Engineer: The target is a PIN domain-containing protein from Microthrixaceae: MRLLVDTHVWLWWLAGEPLSKKAADLVADPVNEVWLSSASVWEAAIKASLGKLDVPEGALDASLGFDELAIRWAHAEAVKELPLHHRDPFDRMIIAQAQVESMTIVTRDHQFDAYEVQLVAA

The starting antibody Fv, numbered sequentially along each chain, is: VH: EVKLDETGGGLVQPGRPMKLSCVASGFSITSFIMNWVRQSPEKGLEWVAQILNKKFNGETYYSDSVKGRFTISRDDSKSSVYLQMNNLRAEDMGIYYCTSYRLITSYWGQGTLVTVSA VL: DVVMTQTPLSLPVSLGDQASISCRSSQSITTSFGHHALHWYLQKPGQSPKLLIYKVSNRFSGVPDRFSGSGSGTDFTLKISRVEAEDLGVYFCSQQSIGSQTFGGGTKLEIK

Predicted starting complex, target first:
Amino acid sequence: MRLLVDTHVWLWWLAGEPLSKKAADLVADPVNEVWLSSASVWEAAIKASLGKLDVPEGALDASLGFDELAIRWAHAEAVKELPLHHRDPFDRMIIAQAQVESMTIVTRDHQFDAYEVQLVAA
Amino acid sequence: EVKLDETGGGLVQPGRPMKLSCVASGFSITSFIMNWVRQSPEKGLEWVAQILNKKFNGETYYSDSVKGRFTISRDDSKSSVYLQMNNLRAEDMGIYYCTSYRLITSYWGQGTLVTVSA
Amino acid sequence: DVVMTQTPLSLPVSLGDQASISCRSSQSITTSFGHHALHWYLQKPGQSPKLLIYKVSNRFSGVPDRFSGSGSGTDFTLKISRVEAEDLGVYFCSQQSIGSQTFGGGTKLEIK
């Protein structure tokens, strides 16, 4: 499987919080790919600059095991085709990327259920 | 199914070189950080070298005890990791494990024995 | 370098007992990003080490829930609530970061 973690799952992983048994088993299986979007890193950076999130120095070094999913023109353009269930531009980017790249999103956010995308409960 | 196989160990004289190989089966190593770890009765488990994945430019790191003598490398197309060991010393003796690490995944091979003796 | 000190070096138990193993680091292994890269391994006789607990308290896939990890800063503990025969072997704590990994000296869990 090609797994894409959402921003909250990434931040929980950095904090050392457990994933669900199902998500942990999938991430642990070396056959699976595990991706982190630049959109998640961008969202966290914005919140940190506003004092709304404490992202410690070195978070990206701790995230070296994730494959980096860069935002490409195809991803950005695909956002226009998404239904208007979310207002969060970062979540919408993650959903668009998952659709374009045929990835399964690892999340606890039930709002993602409204989109045509594969999900795994974190 | 998921397996790391070390080869290339054996008997070697002090000051001589030796090359270890590690082949991964059942998964792609492209996203994994790869290490060599050795085990001896005197020092227990001792980390030797690390090579990051290609996305992070394959940066390499070495313990102080081997720096300048050992070189870690990888060939992802062959699912292989190598340890070139030069100027071997008695204190380099032990079982050498190839290890893979990604997030919460940590696999170890069965090891290959390196004996340094005159 | 971070030095990892395990106690005890040998831990004799009866089957069904609780076991507790301590690991201390010479300096805080909390990274600047606020989490610990402390792991626990079990090496059974004739085998290579296998991951049990990652990031202090997270059980690896297939590890029974009788294993638990805890701690922060420099002090960490592995507990086994009810020791079974398959749990016997040598336990190692380890810290890991980019360009650095060190291991404790090991704790042999054995039958009294």
């Amino acid at each position: 499987m090609r797994l894409l973690v959402d921003t909250h799952v990434w931040l929980w992983w950095l904090a050392g919080e457990p994933l669900s048994k199902k998500a942990a088993d999938l991430v642990a299986d070396p056959v699976n790919e595990v991706w982190l979007s630049s959109a998640s890193v961008w969202e966290a950076a914005i919140k940190a600059s506003l004092g709304k999130l404490d992202v410690p120095e070195g978070a990206l070094d701790a995230s070296l095991g994730f494959d980096e999913l860069a935002i490409r023109w195809a991803h950005a353009e695909a956002v226009k085709e998404l239904p208007l269930h979310h207002r969060d531009p970062f979540d919408r980017m993650i959903i668009a990327q998952a659709q374009v790249e045929s990835m399964t999103i690892v999340t606890r956010d039930h709002q993602f259920d409204a989109y045509e995308v594969q999900l795994v409960a974190a | 199914e998921v397996k790391l196989d070390e080869t290339g160990g054996g008997l070697v004289q002090p000051g001589r070189p030796m090359k270890l190989s590690c082949v991964a089966s059942g998964f792609s190593i492209t996203s994994f950080i790869m290490n060599w770890v050795r085990q001896s009765p005197e020092k227990g488990l001792e980390w030797v070298a690390q090579i990051l994945n290609k996305k992070f430019n394959g940066e390499t790191y070495y313990s102080d005890s081997v720096k300048g003598r050992f070189t870690i490398s990888r060939d992802d197309s062959k699912s292989s990791v190598y340890l070139q060991m030069n100027n071997l010393r008695a204190e380099d003796m032990g079982i050498y494990y190839c290890t893979s690490y990604r997030l919460i995944t940590s696999y170890w091979g069965q090891g290959t024995l390196v004996t340094v003796s005159a | 370098d971070v030095v990892m000190t395990q106690t005890p070096l040998s831990l004799p138990v009866s089957l069904g007992d609780q076991a507790s193993i301590s690991c201390r680091s010479s300096q805080s292994i909390t990274t600047s990003f606020g989490h610990h890269a402390l792991h626990w391994y079990l090496q059974k006789p004739g085998q290579s080490p296998k991951l049990l607990i990652y990031k202090v308290s997270n059980r690896f896939s297939g590890v029974p829930d009788r294993f638990s990890g805890s701690g922060s800063g420099t002090d960490f503990t592995l507990k086994i609530s009810r020791v079974e025969a398959e749990d016997l072997g040598v336990y190692f704590c380890s810290q890991q970061s980019i360009g650095s990994q060190t291991f404790g000296g090991g704790t042999k869990l054995e039958i009294k």

Analyst: All structures and effects on binding here are computed, and only experiments could confirm them.

Engineer: What does VH N53->S + VL F33->N do?

Analyst: It ranks about the same, so the parent stays. In CDR-H2, VH N53 hydrogen-bonds to the backbone of target L64, while in CDR-L1, VL F33 lies against target P56, G58, A59 and A62. Neither smaller replacement keeps a steady contact, and the contacts don't explain why that costs so little.

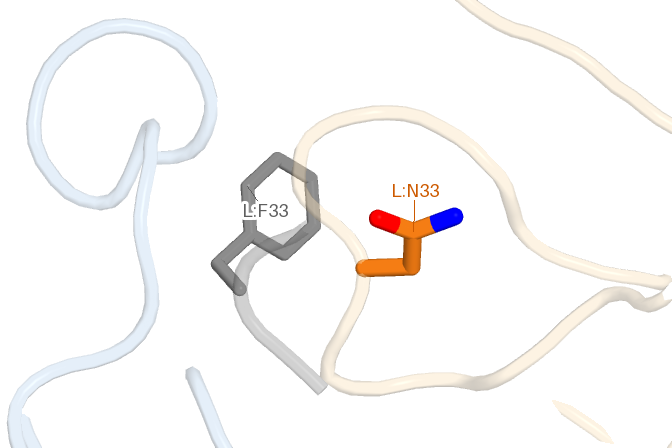
VL F33->N with the parent overlaid on the new pose, old side chain gray and new orange, and no target residue (otherwise blue) near enough to draw. Each close-up shows one of several predicted models, with close polar atoms joined by dashes; a bond that most other predictions lack is treated as absent in the text.

Engineer: And VL S32->E + VL H35->A, both in CDR-L1?

Analyst: The score doesn't separate it from the parent, which stays. VL S32 hydrogen-bonds to the backbone of target E57, whereas glutamate only grazes P56. Alanine gives up the faint contacts of VL H35 with target L14, A15, G16 and A62. These interactions seem dispensable here.

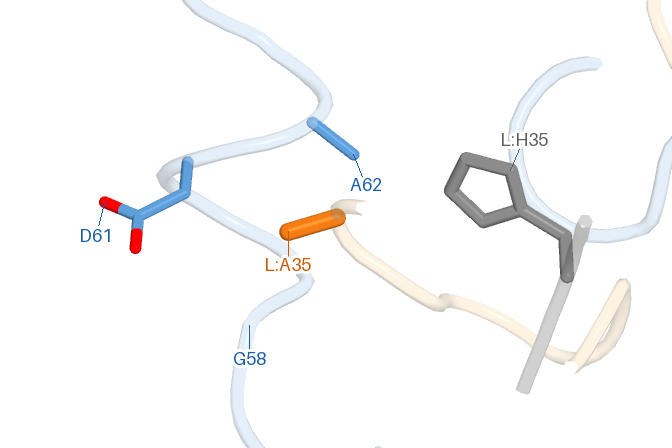
VL H35->A near target G58, D61 and A62, with the parent overlaid on the new pose.

Engineer: How about VH I104->R + VL F60->L + VL S61->G?

Analyst: That design ranks worse and is dropped. VH I104 in CDR-H3 fits against the target's helical A24, V27 and A28, while arginine turns to W13, touching it and bonding to its backbone. In CDR-L2, the contact of VL F60 with target A28 fades, and the VL S61 hydrogen bond to D25 goes. VH T105 also loses its bond to A28, and VL K55 its packing against W13. A looser hold on that helix is the likely cost, though no single mutation can be blamed.

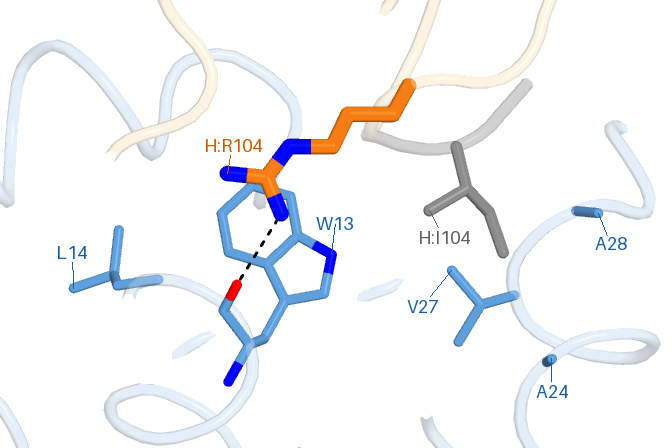
VH I104->R with target W13, L14, A24, V27 and A28.

Engineer: What comes of VH G58->Y + VL A37->V + VL I98->V?

Analyst: It ties with the parent, so nothing carries forward. VH position 58 in CDR-H2 and VL position 37 in CDR-L1 have no steady target contact before or after. In CDR-L3, VL I98 rests on target L64, which the shorter valine scarcely reaches.

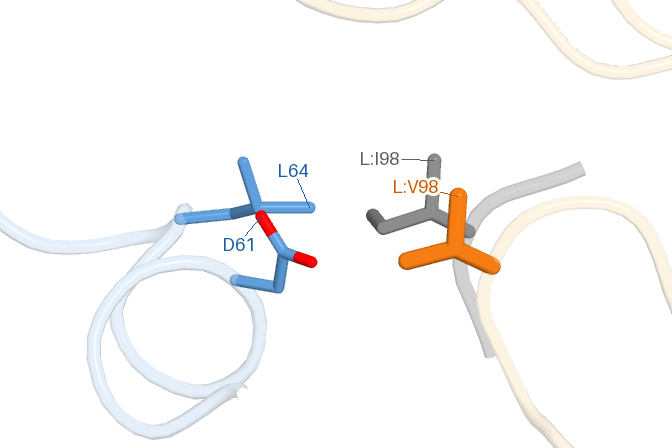
VL I98->V beside target D61 and L64.

Engineer: What about VL F33->D + VL S61->Y?

Analyst: It is inferior by the score and is discarded. Aspartate loses the ring's contacts around target P56, and tyrosine leans on target D25 without serine's hydrogen bond. Asparagine shed the same VL F33 contacts without penalty, so the cause may be the new charge near an acidic loop, the change at VL position 61, or both.

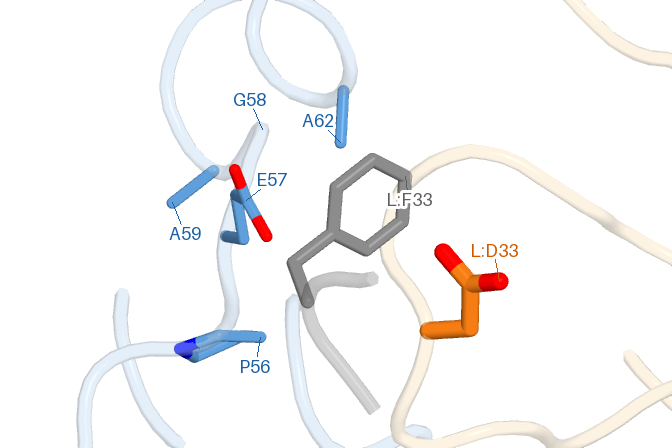
VL F33->D with target P56, E57, G58, A59 and A62.

Engineer: And VH L103->R + VL H35->F?

Analyst: This ranks far worse, and the parent stands. VH L103 in CDR-H3 nestles among target W13, V27, V34, G65 and F66, while VL H35 only skims the surface. The mutant has no reliably predicted pose, so its contacts can't be read. A charge in that hydrophobic site is a plausible cause, but the phenylalanine may contribute.

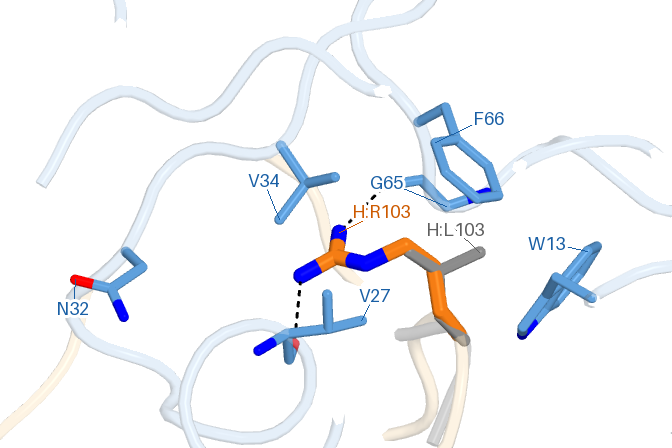
VH L103->R with target W13, V27, N32, V34, G65 and F66.

Engineer: How does VH F56->R + VL S32->E fare?

Analyst: It ranks better and becomes the parent. In CDR-H2, arginine keeps the contact VH F56 makes with target L64 and adds a salt bridge to D61, as suits a long aliphatic stem with a positive tip. VL E32 loses serine's bond to target E57 and has no steady partner. The salt bridge is the likelier source of the gain, though it isn't tested alone.

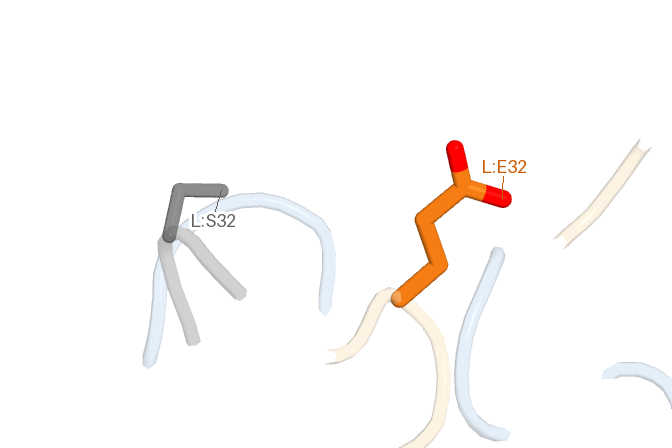
VL S32->E with the parent overlaid on the new pose and no target residue close enough to show.

Engineer: What does VH M34->F do by itself?

Analyst: It is superior by the score, so it carries forward. Neither residue at this CDR-H1 position touches the target steadily, so contacts don't explain the gain. The ring might support the loop from within.

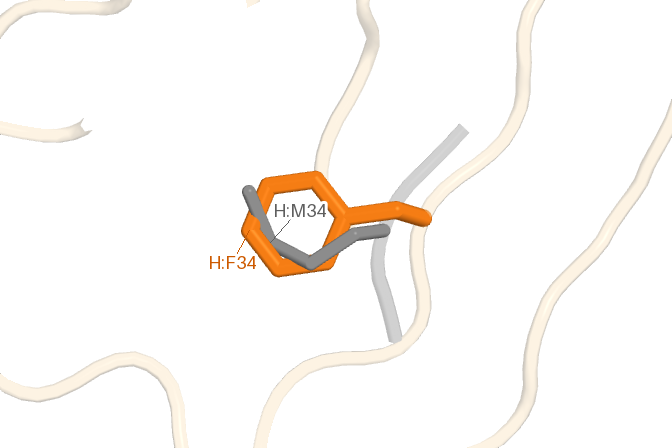
VH M34->F, with no target residue near enough to appear.

Engineer: And VL H35->A + VL H36->N + VL V56->A?

Analyst: This ranks better, and all three join the parent. None of the old residues has a steady target contact. VL A35 now sits against target A15 with a backbone-to-backbone hydrogen bond, while N36 in CDR-L1 and A56 in CDR-L2 stay uninvolved. VL E32 gains target P56 and VL F33 gains G58 and A59, though VL I98 leaves D61. Smaller side chains may let CDR-L1 settle closer, but VL H35->A brought no gain in its earlier pairing, so the credit stays with the group.

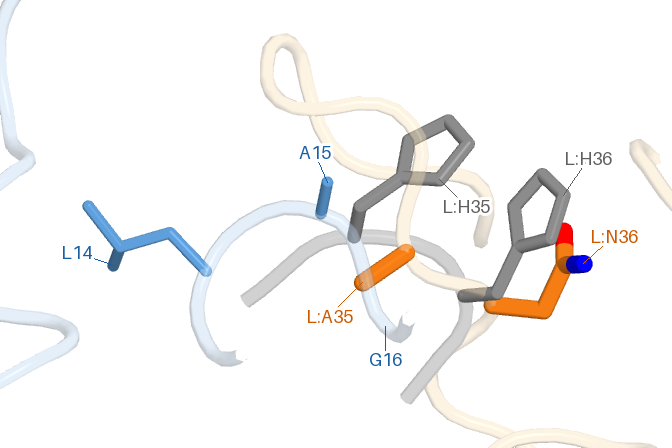
VL H35->A + VL H36->N near target L14, A15 and G16.

Engineer: What happens with VH T105->V in CDR-H3?

Analyst: The ranking holds level and threonine stays. The similarly shaped valine still touches target A28 but lacks the hydroxyl to bond to its backbone, so that bond appears to add little.

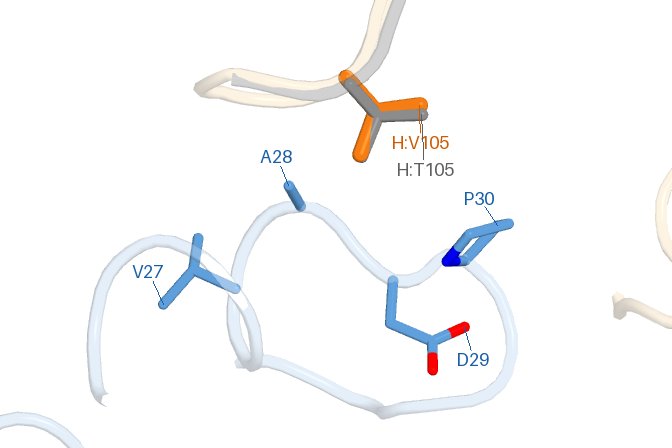
VH T105->V with target V27, A28, D29 and P30.

Engineer: And VL I98->E?

Analyst: It is about equal by the score and isn't adopted. Glutamate loses isoleucine's contact with target L64. VH I33 also leaves L64, and VH K55 loses a hydrogen bond to the backbone of target F66. This edge of the interface seems forgiving.

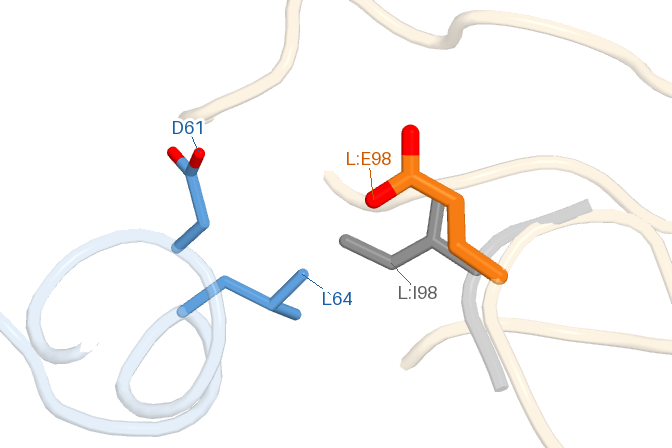
VL I98->E near target D61 and L64.

Engineer: How about VH F32->I + VH N53->R?

Analyst: The pair ranks worse and is set aside. Arginine keeps the bond to the backbone of target L64, adds one to F66 and forms a salt bridge with D67. But in CDR-H1, isoleucine loses the contact of VH F32 with target P30. The VH I33 and K55 contacts go too, as they did harmlessly with VL I98->E. Losing the ring against proline may be the cost, or arginine may fit poorly despite its bonds.

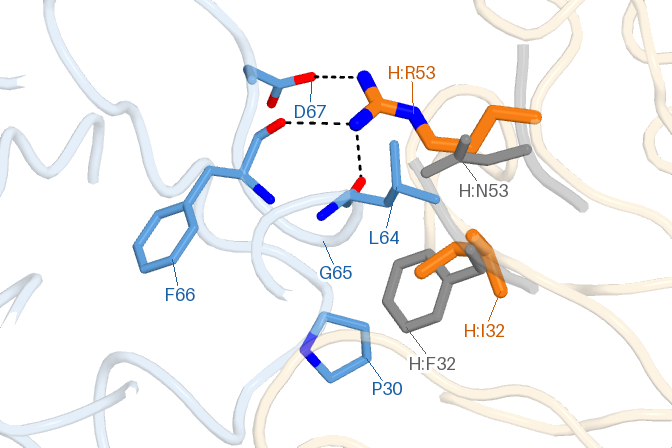
VH F32->I + VH N53->R with target P30, L64, G65, F66 and D67.

Engineer: What about VL F33->M?

Analyst: It ranks alongside the parent, which keeps phenylalanine. Methionine retains target L14 and P56, trading G58, A59 and A62 for A15. A flexible hydrophobic chain apparently serves as well as the ring.

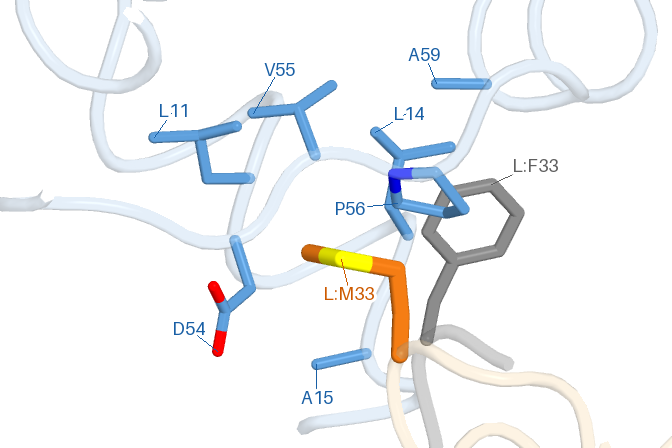
VL F33->M with target L11, L14, A15, D54, V55, P56 and A59.

Engineer: And VH Y107->D in CDR-H3?

Analyst: The score is essentially unmoved, so tyrosine remains. Its ring lies against target P30, which aspartate only brushes, and the VH K55 bond to target F66 disappears. VH V2 in the framework and F27 and F32 in CDR-H1 also cover P30 in the parent, perhaps making tyrosine redundant.

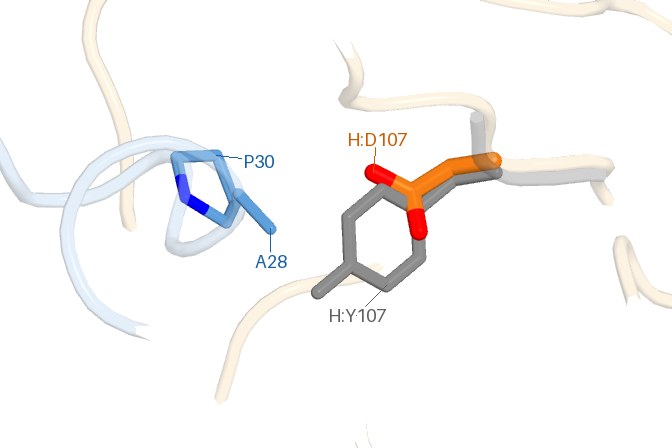
VH Y107->D beside target A28 and P30.

Engineer: What does VH T105->D + VL G34->S give?

Analyst: It ranks no differently, and the parent is kept. Like valine, aspartate touches target A28 without the hydrogen bond. In CDR-L1, VL G34 grazes target A15, whereas serine grazes L14 and A62. VL F33 gains a backbone bond with target L14, VL A35 reaches A62, and VH S31 bonds to D67. Meanwhile VL E32 leaves P56, and VL F33 leaves G58 and A59. The exchanges may simply cancel.

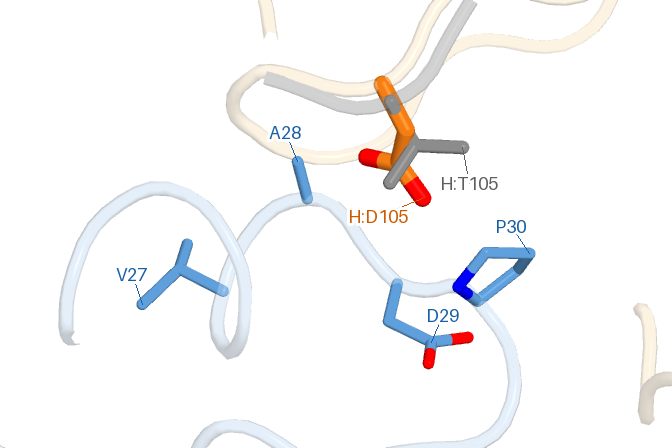
VH T105->D with target V27, A28, D29 and P30.

Engineer: And VH R56->L + VH R102->N?

Analyst: It is far inferior by the score and is rejected. Leucine still touches target L64 but cannot form the D61 salt bridge. In CDR-H3, VH R102 hydrogen-bonds to the backbone of target V27, D29 and N32, while the shorter asparagine keeps only the contact with G65. VH I33, VH N53 and VL I98 all lose L64 too. Both arginines probably help position the antibody, but their shares can't be separated.

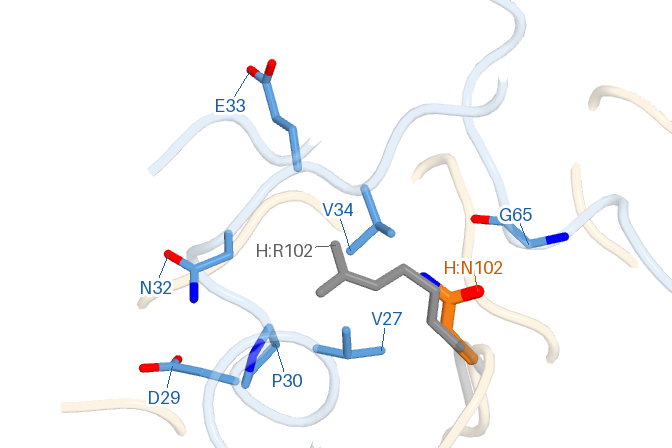
VH R102->N with target V27, D29, P30, N32, E33, V34 and G65.

Engineer: How does VH L103->P + VL A35->S do?

Analyst: It ranks far worse, leaving the parent in place. Proline keeps only target W13, abandoning V27, V34, G65 and F66. Serine still touches target A15, but bonds to the backbone of L14 instead. VH L52 picks up target L64 and VL I98 regains D61, while VH K55 loses F66. Both designs replacing VH L103 fall sharply, suggesting that this site needs leucine's hydrophobic reach, though both also alter VL position 35.

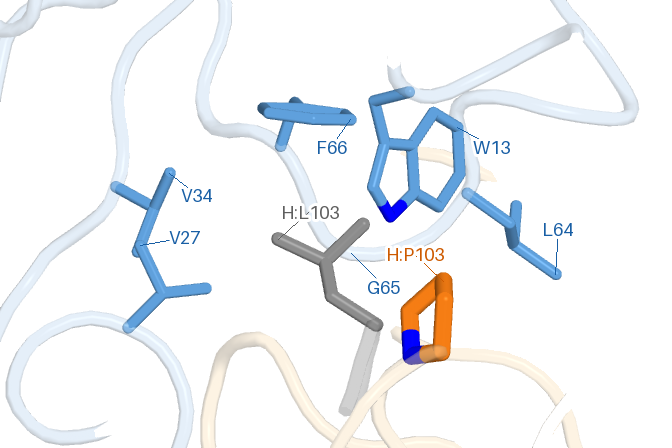
VH L103->P with target W13, V27, V34, L64, G65 and F66.

Engineer: Which design is best overall?

Analyst: The one carrying VH M34->F + VH F56->R + VL S32->E + VL H35->A + VL H36->N + VL V56->A. It ranks far better than the start, with a confidently predicted interface: VH: EVKLDETGGGLVQPGRPMKLSCVASGFSITSFIFNWVRQSPEKGLEWVAQILNKKRNGETYYSDSVKGRFTISRDDSKSSVYLQMNNLRAEDMGIYYCTSYRLITSYWGQGTLVTVSA VL: DVVMTQTPLSLPVSLGDQASISCRSSQSITTEFGANALHWYLQKPGQSPKLLIYKASNRFSGVPDRFSGSGSGTDFTLKISRVEAEDLGVYFCSQQSIGSQTFGGGTKLEIK

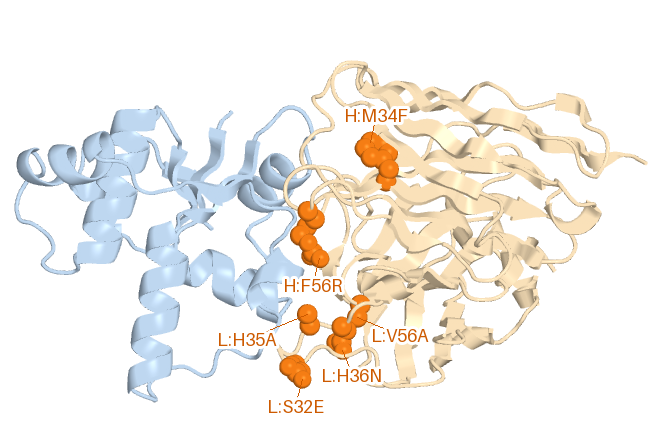
The whole final complex, target pale blue and antibody pale orange, with side chains that differ from the start as orange spheres.

Engineer: So what does this target want from a binder?

Analyst: The predictions favor a hydrophobic CDR-H3 center flanked by a long hydrogen-bond donor: VH L103 among target W13, V27, V34 and F66, VH I104 against the A24 to A28 helix, and VH R102 reaching the backbone of V27, D29 and N32. They also favor arginine at VH position 56, spanning target L64 and D61, and phenylalanine at VH position 34, away from the target. Small residues suit the CDR-L1 approach to target A15. VH F32 on target P30 and VL S61 on D25 look worth keeping.

VH T105, VH Y107 and VL I98 tolerate change, and VL F33 accepts methionine. The predictions argue against charge or proline at VH position 103, arginine at VH position 104, and removing both interface arginines, although that evidence comes from combined mutations. Extra hydrogen bonds or salt bridges alone don't guarantee stronger predicted binding.